User: A methionine juts from a helix in the middle of the site on our target, a TetR family transcriptional regulator from Euzebya.

The target is: MTESTRTAAPLTKDTIVDAALVIVERETMEALSMRRVARELGRAPMSLYRHVGDIDELTELVMARLIADVNPIDHAEDWRRTLRDAAVQVRRVFVRYPGIVEVAMASGIRTDTMLQVLNTIMGAFLTAGLTPEQAVQAHRVLFSTILGDTLMQRSADEVLGATPEAQRTFMDQLTSAADERFPNLRAVAGVWPDVDGDQVFAFAIDRVLDGIAALAAEG

The starting minibinder is: GFDDENPNKMSVEELLERTDELLRAVEKAARESKSPGNLAHYRFIKQMYDRFKAFAEANPELAGNPLVLEIGRFFFRLVRTALRFLERDARRAQ

A model of the two together, with the target as the first chain:
Amino acid sequence: MTESTRTAAPLTKDTIVDAALVIVERETMEALSMRRVARELGRAPMSLYRHVGDIDELTELVMARLIADVNPIDHAEDWRRTLRDAAVQVRRVFVRYPGIVEVAMASGIRTDTMLQVLNTIMGAFLTAGLTPEQAVQAHRVLFSTILGDTLMQRSADEVLGATPEAQRTFMDQLTSAADERFPNLRAVAGVWPDVDGDQVFAFAIDRVLDGIAALAAEG
Amino acid sequence: GFDDENPNKMSVEELLERTDELLRAVEKAARESKSPGNLAHYRFIKQMYDRFKAFAEANPELAGNPLVLEIGRFFFRLVRTALRFLERDARRAQ
């Protein structure tokens, strides 16, 4: 449909949530308000209240949408695939929508939807052969890995800055440290700029899963 | 109200001070909810935050470090949002 002003989709909770996600992805969770969503949709703010009572309800609907998107498919005996898919999807949401990780953690285990996701993840750990205590420990390691990656990604933009000059300065410092007095830095200097955050995350998750497999084999 | 403090413009010291205030409000709201789950969730958040706070206070020269700032912003947002949820739930229970 190419004529948005004449054939705008009916106003529903889903279309309101879609607009909210555009705002959060483009800016951050702090930019979200009923007036801002109405502006995004080209609608009067009063018309939104027929579908969503306030910003708190909108936040709940946004979270429900994102939890549904990351709800891991239970691959049954393939516990490794279940956990890897879950980690990748959660990380994608946290990176794509600034501020969402804080909302997710603030929610805790307050909804059946969040309990469902956690139950599937725990099922994967138990299928791997972990004891219940080990499954809780593994969950915390996996979560800490995802959270740490998310915060590192957000801070990296400030360190590297928005300018090519800031990026060059960092690389010059690393290259300078690669002289003959520092042979281990010299050995890795050539590849340091080529390793990106997505590669590091995938590497980290696979190492966590390797450790789970090894732990299960011991018990 | 409508005034949402912008954590991106706050120093680590300001983030810690405001997060301390908000976390005390979260504790009060969690206790008033009479929900063991809410209180356990508060304790989980507080445990993580206290470790970061101790690190930041012990290392004030790192206040300008982008990762330290991002962790401070994370805790401020987390605690502010947790308080909003508890206040919403309290309104709905009335």
């Amino acid at each position: 449909m190419t004529e948005s002003t004449r054939t705008a989709a009916p106003l529903t909770k889903d279309t309101i949530v879609d607009a909210a996600l555009v705002i959060v992805e483009r800016e951050t969770m702090e930019a979200l308000s009923m007036r801002r969503v109405a502006r995004e949709l080209g609608r009067a703010p009063m018309s939104l209240y027929r579908h969503v009572g306030d910003i708190d309800e909108l936040t709940e609907l946004v979270m429900a949408r994102l939890i549904a998107d990351v709800n891991p498919i239970d691959h049954a005996e393939d516990w490794r695939r279940t956990l890897r898919d879950a980690a990748v999807q959660v990380r994608r949401v946290f990176v794509r929508y600034p501020g969402i990780v804080e909302v997710a953690m603030a929610s805790g285990i307050r909804t059946d939807t969040m309990l469902q996701v956690l139950n599937t993840i725990m099922g994967a750990f138990l299928t791997a052969g972990l004891t219940p205590e080990q499954a809780v420990q593994a969950h915390r390691v996996l979560f800490s890995t995802i959270l740490g990656d998310t915060l590192m990604q957000r801070s990296a933009d400030e360190v590297l800055g928005a300018t090519p000059e800031a990026q060059r300065t960092f690389m010059d410092q690393l290259t300078s440290a690669a002289d003959e007095r520092f042979p281990n830095l010299r050995a890795v200097a050539g590849v340091w700029p080529d390793v990106d955050g997505d590669q590091v995350f995938a590497f980290a998750i696979d190492r966590v899963l390797d450790g789970i497999a090894a732990l299960a084999a011991e018990g | 109200g409508f005034d949402d403090e912008n954590p991106n413009k706050m120093s680590v010291e300001e983030l810690l001070e405001r997060t301390d205030e908000l976390l005390r409000a979260v504790e009060k709201a969690a206790r008033e909810s009479k929900s063991p789950g809410n209180l356990a969730h508060y304790r989980f958040i507080k445990q993580m935050y206290d470790r970061f706070k101790a690190f930041a206070e012990a290392n004030p020269e790192l206040a300008g470090n982008p990762l330290v700032l991002e962790i401070g912003r994370f805790f401020f947002r987390l605690v502010r949002t947790a308080l909003r949820f508890l206040e919403r739930d309290a309104r709905r229970a009335q």

How does the binder meet that methionine?

Expert: The target's Met105 touches the binder's His41 and Met48, on its second helix, and Phe74 and Leu78, on its third. That third helix runs across the site, pairing arginines with the target's acidic residues. All structures and binding changes here are computed predictions, not measurements. Each trial is compared with the working design, the best so far.

User: Is R77Q likely to hurt the interaction?

Expert: Yes, it is predicted to hurt. The binder's Arg77, on the third helix, lies against the target's Glu30 and Glu102 and forms a salt bridge with Glu30. Glutamine touches both but has no charge. Here, losing the bridge seems to outweigh relieving repulsion from the target's Arg154.

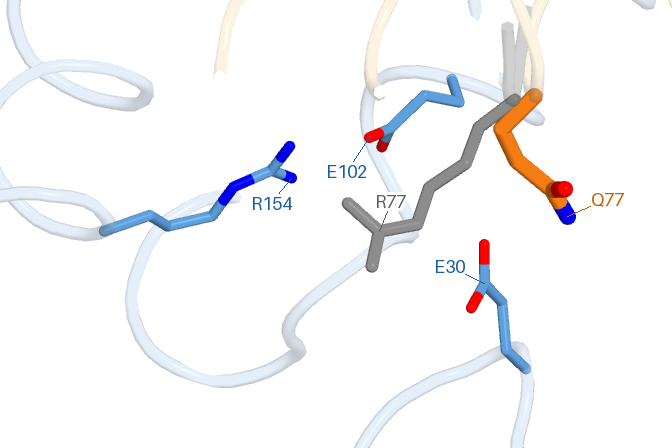
R77Q near the target's Glu30, Glu102 and Arg154, with the old side chain gray, the new one orange and target residues blue. Each close-up shows one of several predicted models, with close polar atoms joined by dashes; a bond that most other predictions lack is treated as absent in the text.

User: If we swap in L78K/F85L, does the binder hold on differently?

Expert: Yes, its predicted hold is far weaker, with no reliable placement. Leu78 covered the target's Met105 and Ala106, while the binder's Phe85 covered the target's Thr59, Val103, Ala106 and Ser107. A charge on a nonpolar patch and a smaller side chain could each be responsible.

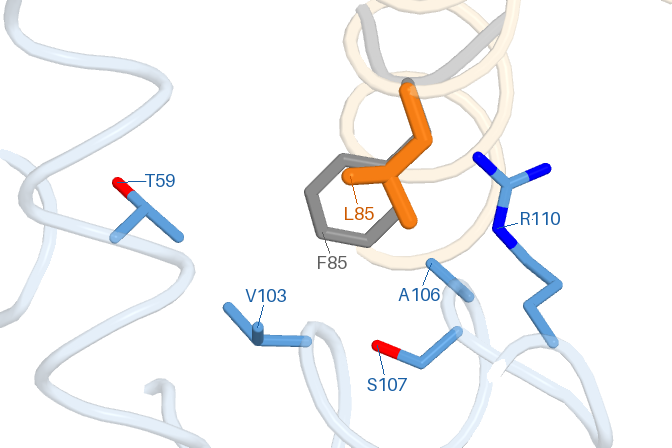
F85L, laid onto the earlier pose, near the target's Thr59, Val103 and Ala106.

User: Should F74E bind worse than the working design?

Expert: Yes, far worse by prediction, and the pose becomes uncertain. Phe74 nestles among the target's Glu102, Met105, Leu147 and Leu151. Glutamate probably fails because it puts a negative charge in a greasy pocket beside another acid.

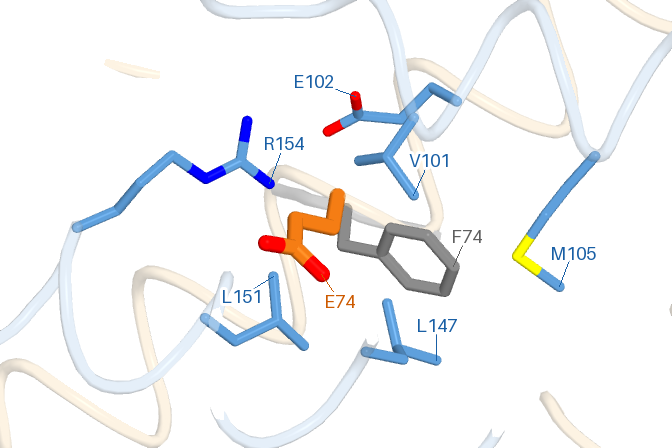
F74E, laid onto the earlier pose, near the target's Glu102, Met105, Leu147 and Leu151.

User: R77N/R80F: keep or toss?

Expert: Toss; predicted binding falls sharply, leaving no dependable pose. Both binder arginines formed salt bridges with the target's Glu30. Neither replacement can, which may explain the loss, though their shares are unknown.

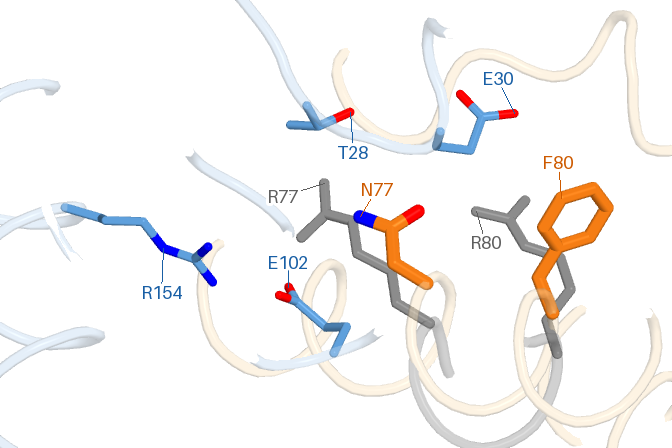
R77N/R80F near the target's Glu30 and Glu102.

User: How does R73Q/R77M affect the favourability of binding?

Expert: It drops steeply in the prediction, and the binder's position is unresolved. The binder's Arg73 paired with the target's Glu158, and Arg77 with Glu30. Removing two neighbouring charge pairs together is plausibly too costly.

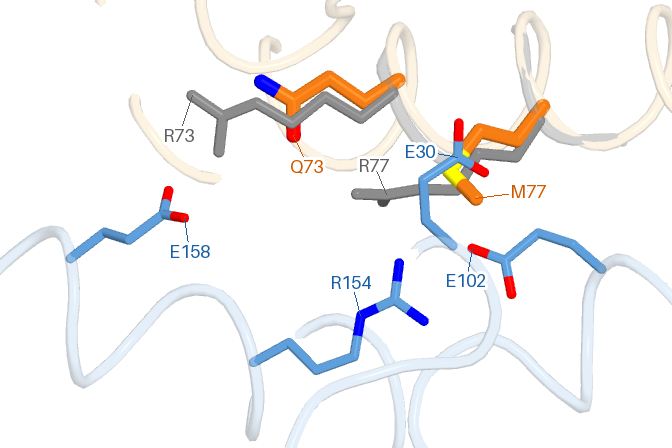
R73Q/R77M near the target's Glu30, Glu102 and Glu158.

User: Is H41N/F44Q likely to harm the interaction?

Expert: No, it probably stays about the same. His41 hydrogen-bonds to the target's Met105 backbone and touches Ala106 and Gly108. Asparagine bonds to the Ala106 backbone instead, apparently an adequate substitute. The binder's Phe44 only grazed Met105, and glutamine there makes no lasting contact.

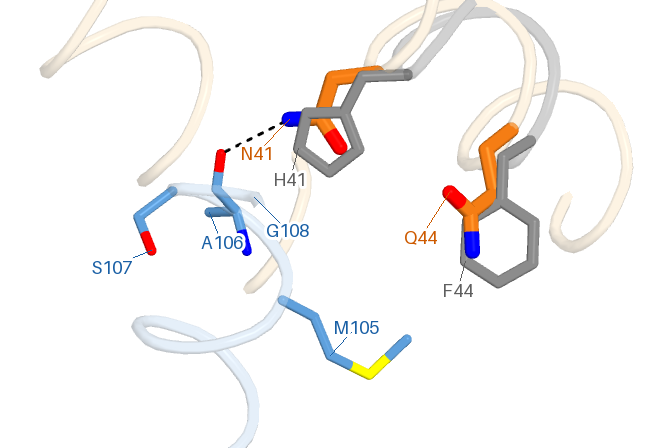
H41N/F44Q near the target's Met105, Ala106 and Gly108.

User: Does swapping in N38Q/H41V change the hold?

Expert: Yes, the modelled hold weakens. Binder position 38 just brushes the target's Arg110 either way. Valine at 41 cannot make the side-chain hydrogen bond and scarcely reaches the target's Met105 and Ala106. That is the likelier cause, although the mutations come together.

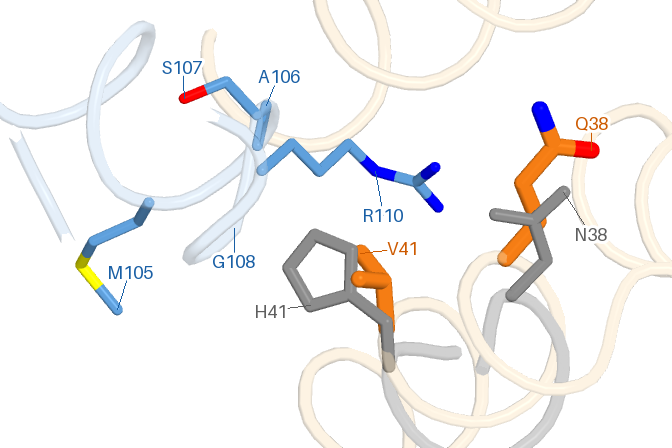
N38Q/H41V near the target's Met105, Ala106 and Arg110.

User: Should the R91F variant bind any worse?

Expert: No, about the same is expected. The binder's Arg91, near the end of the third helix, loses its salt bridge with the target's Asp56, and phenylalanine finds no steady partner. This outlying bridge seems dispensable, perhaps because the binder's Arg84 also pairs with Asp56.

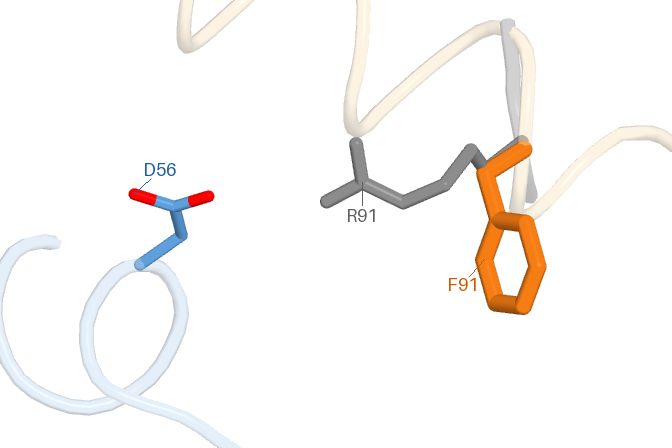
R91F near the target's Asp56.

User: Keep or toss R92N?

Expert: Either; predicted binding is essentially unaffected, so the working design stays. Asparagine gives up Arg92's salt bridge with the target's Glu60. The binder's Arg88 picks up one with the target's Asp54, possibly compensating.

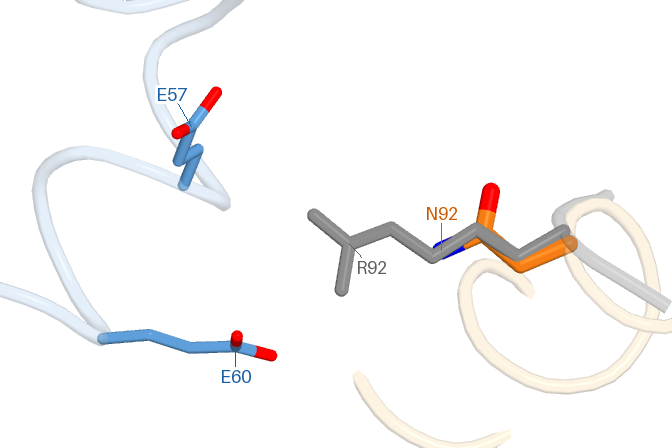
R92N near the target's Glu57 and Glu60.

User: What does F74W/R84H do to the favourability of binding?

Expert: The computed favourability plunges, and no convincing pose emerges. Tryptophan may be too bulky for Phe74's pocket by the target's Leu147 and Leu151. Mostly neutral histidine is also a poor substitute in Arg84's bridge to the target's Asp56. Either could be the cause.

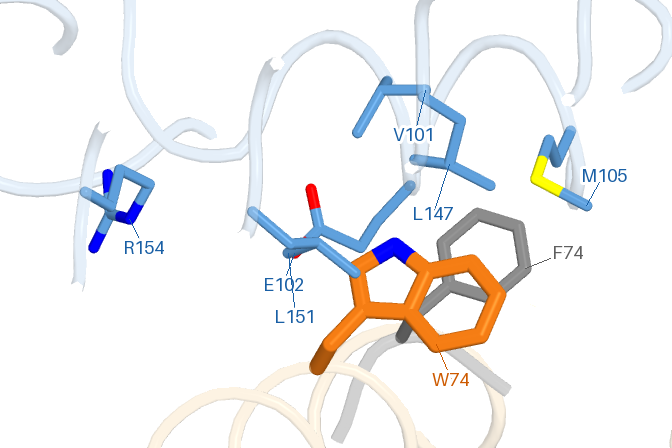
F74W near the target's Met105, Leu147 and Leu151.

User: Is P66V/F85V likely to hurt?

Expert: Yes, it likely does. Valine at binder position 66 touches the target's Glu158 and Val159, as proline did. At 85, it replaces the ring's broad coverage with a glancing touch on the target's Ala106, so that lost packing is the main suspect.

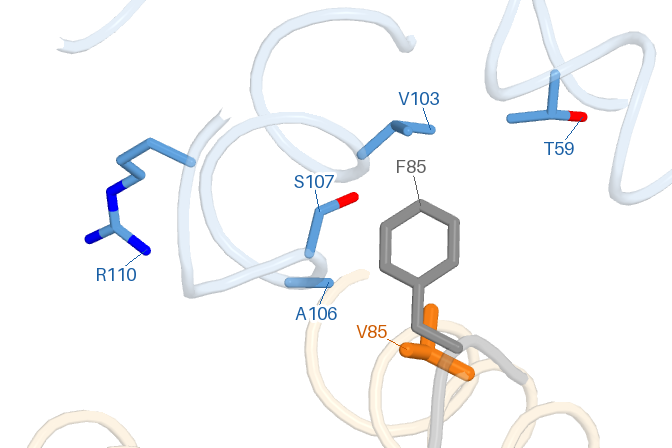
F85V near the target's Thr59, Val103, Ala106 and Ser107.

User: With V26A swapped in, does the binder hold differently?

Expert: Yes, it is predicted to hold better, and this becomes the working design. Position 26, on the binder's first helix, has no steady target contact before or after. The binder's His41 gains a hydrogen bond to the target's Ala106 backbone while some packing elsewhere disappears, but the contacts don't clearly explain the gain.

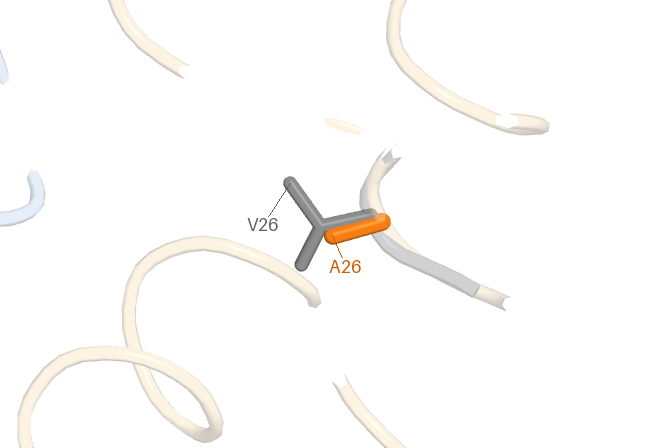
V26A, with no target residue close enough to be drawn.

User: Should T81G/F85A bind worse than this working design?

Expert: Yes, it is predicted to bind far worse. Thr81 and Phe85, a turn apart on the binder, both covered the target's Val103 and Ala106. Their small replacements hardly reach Ala106, presumably leaving the patch bare, and glycine may also loosen the helix.

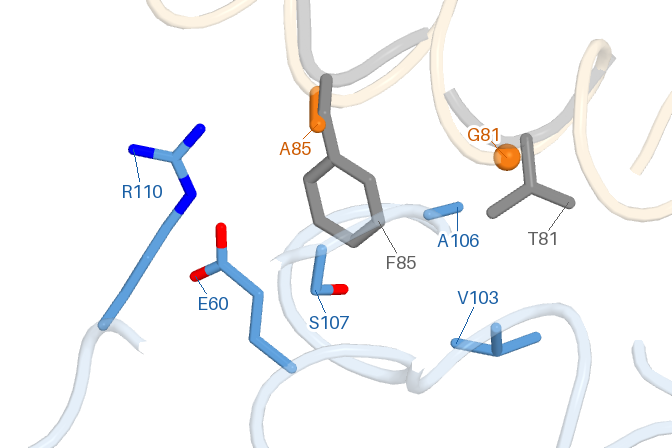
T81G/F85A near the target's Val103, Ala106 and Ser107.

User: T81Y: keep or toss?

Expert: Keep; predicted binding improves, so it joins V26A in the working design. Threonine touched the target's Val103 and Ala106, whereas tyrosine lies against Glu102 and Val103. The binder's Phe85 also trades contact with the target's Arg110 for Asp56 and Glu60. The larger ring probably fills this stretch more fully.

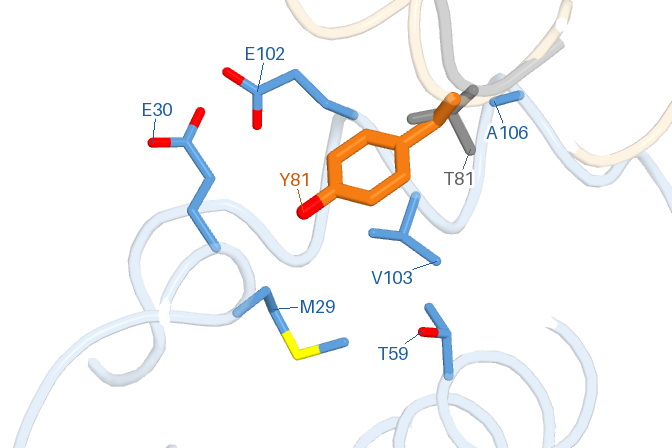
T81Y near the target's Glu102, Val103 and Ala106.

User: How is the favourability of binding affected by R88K?

Expert: It is about unchanged in the prediction, and the mutation is not adopted. Lysine preserves Arg88's salt bridge with the target's Glu60, suggesting that either positive side chain serves.

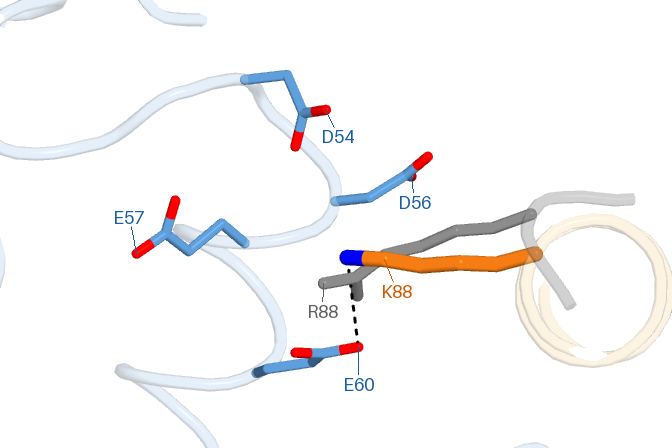
R88K near the target's Asp56 and Glu60.

User: Is R77Q likely to hurt the current working design?

Expert: No, predicted binding stays about level, and arginine is retained. Glutamine again loses the bridge to the target's Glu30, but now hydrogen-bonds to it while still touching Glu102. That may soften the loss, so the value of this charge seems to depend on the surrounding design.

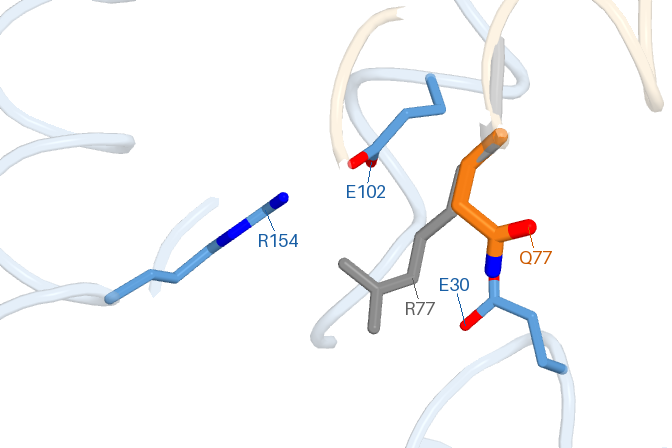
R77Q near the target's Glu30, Glu102 and Arg154.

User: Does the hold change if we swap in F85Y?

Expert: Yes, it loosens in the prediction. Tyrosine keeps contact with the target's Val103, Ala106 and Ser107 but exchanges Asp56 and Glu60 for Arg110. The added hydroxyl may prevent the ring from seating as phenylalanine does.

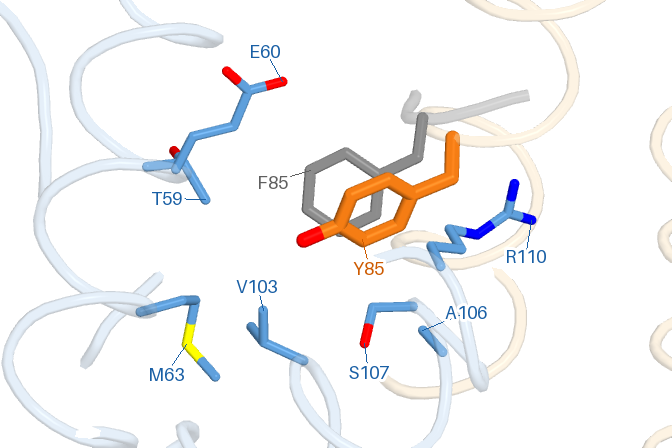
F85Y near the target's Glu60, Val103, Ala106 and Arg110.

User: Should H41N/R51S bind worse than the working design?

Expert: No, it is expected to bind better, and both mutations are carried forward. Asparagine keeps histidine's hydrogen bonds to the target's Met105 and Ala106 backbone, without touching Gly108. Binder position 51 has no steady target contact as arginine or serine. The contacts don't explain the improvement, and neither mutation can take sole credit.

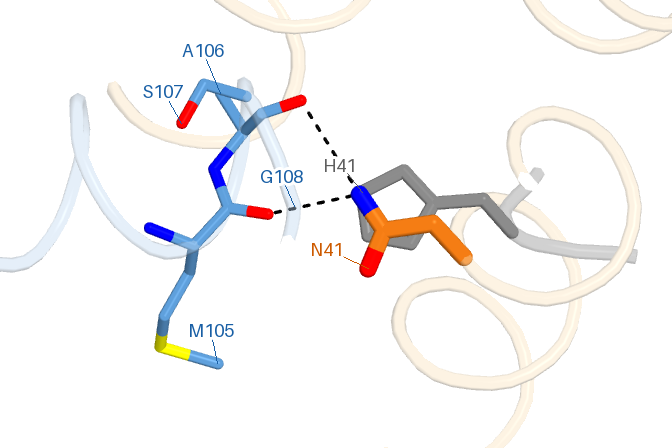
H41N near the target's Met105, Ala106 and Gly108.

User: Which design is best overall, and what does this target want?

Expert: The best is V26A/H41N/R51S/T81Y, predicted to bind far better than the start, with a confidently modelled interface.

Its sequence is: GFDDENPNKMSVEELLERTDELLRAAEKAARESKSPGNLANYRFIKQMYDSFKAFAEANPELAGNPLVLEIGRFFFRLVRYALRFLERDARRAQ

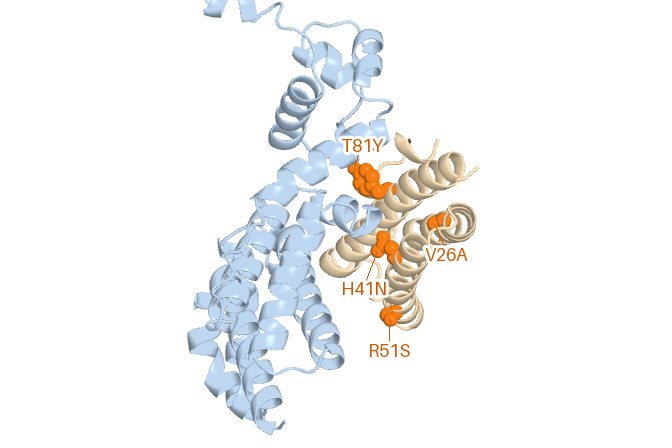
The whole final complex, with the target pale blue, the binder pale orange and the changed side chains as orange spheres.

The predictions favor a hydrophobic stripe along the binder's third helix: Phe74 in the pocket by the target's Met105, Leu147 and Leu151, Leu78 over Met105 and Ala106, and Tyr81 and Phe85 around Val103. Binder position 41 appears to want a hydrogen bond donor for the target's backbone, such as asparagine or histidine. Alanine at 26 is favored for unclear reasons.

Around that stripe, they favor positive side chains at binder positions 77 and 80 facing the target's Glu30, at 84 facing Asp56 and at 88 facing Glu60, though 77 can tolerate glutamine and 88 lysine. Positions 91 and 92 can each spare their charge. The changes to avoid are an acid at 74, tyrosine at 85 and, judging from paired mutations, shrinking 85, putting charge at 78 or removing two arginines together around 77.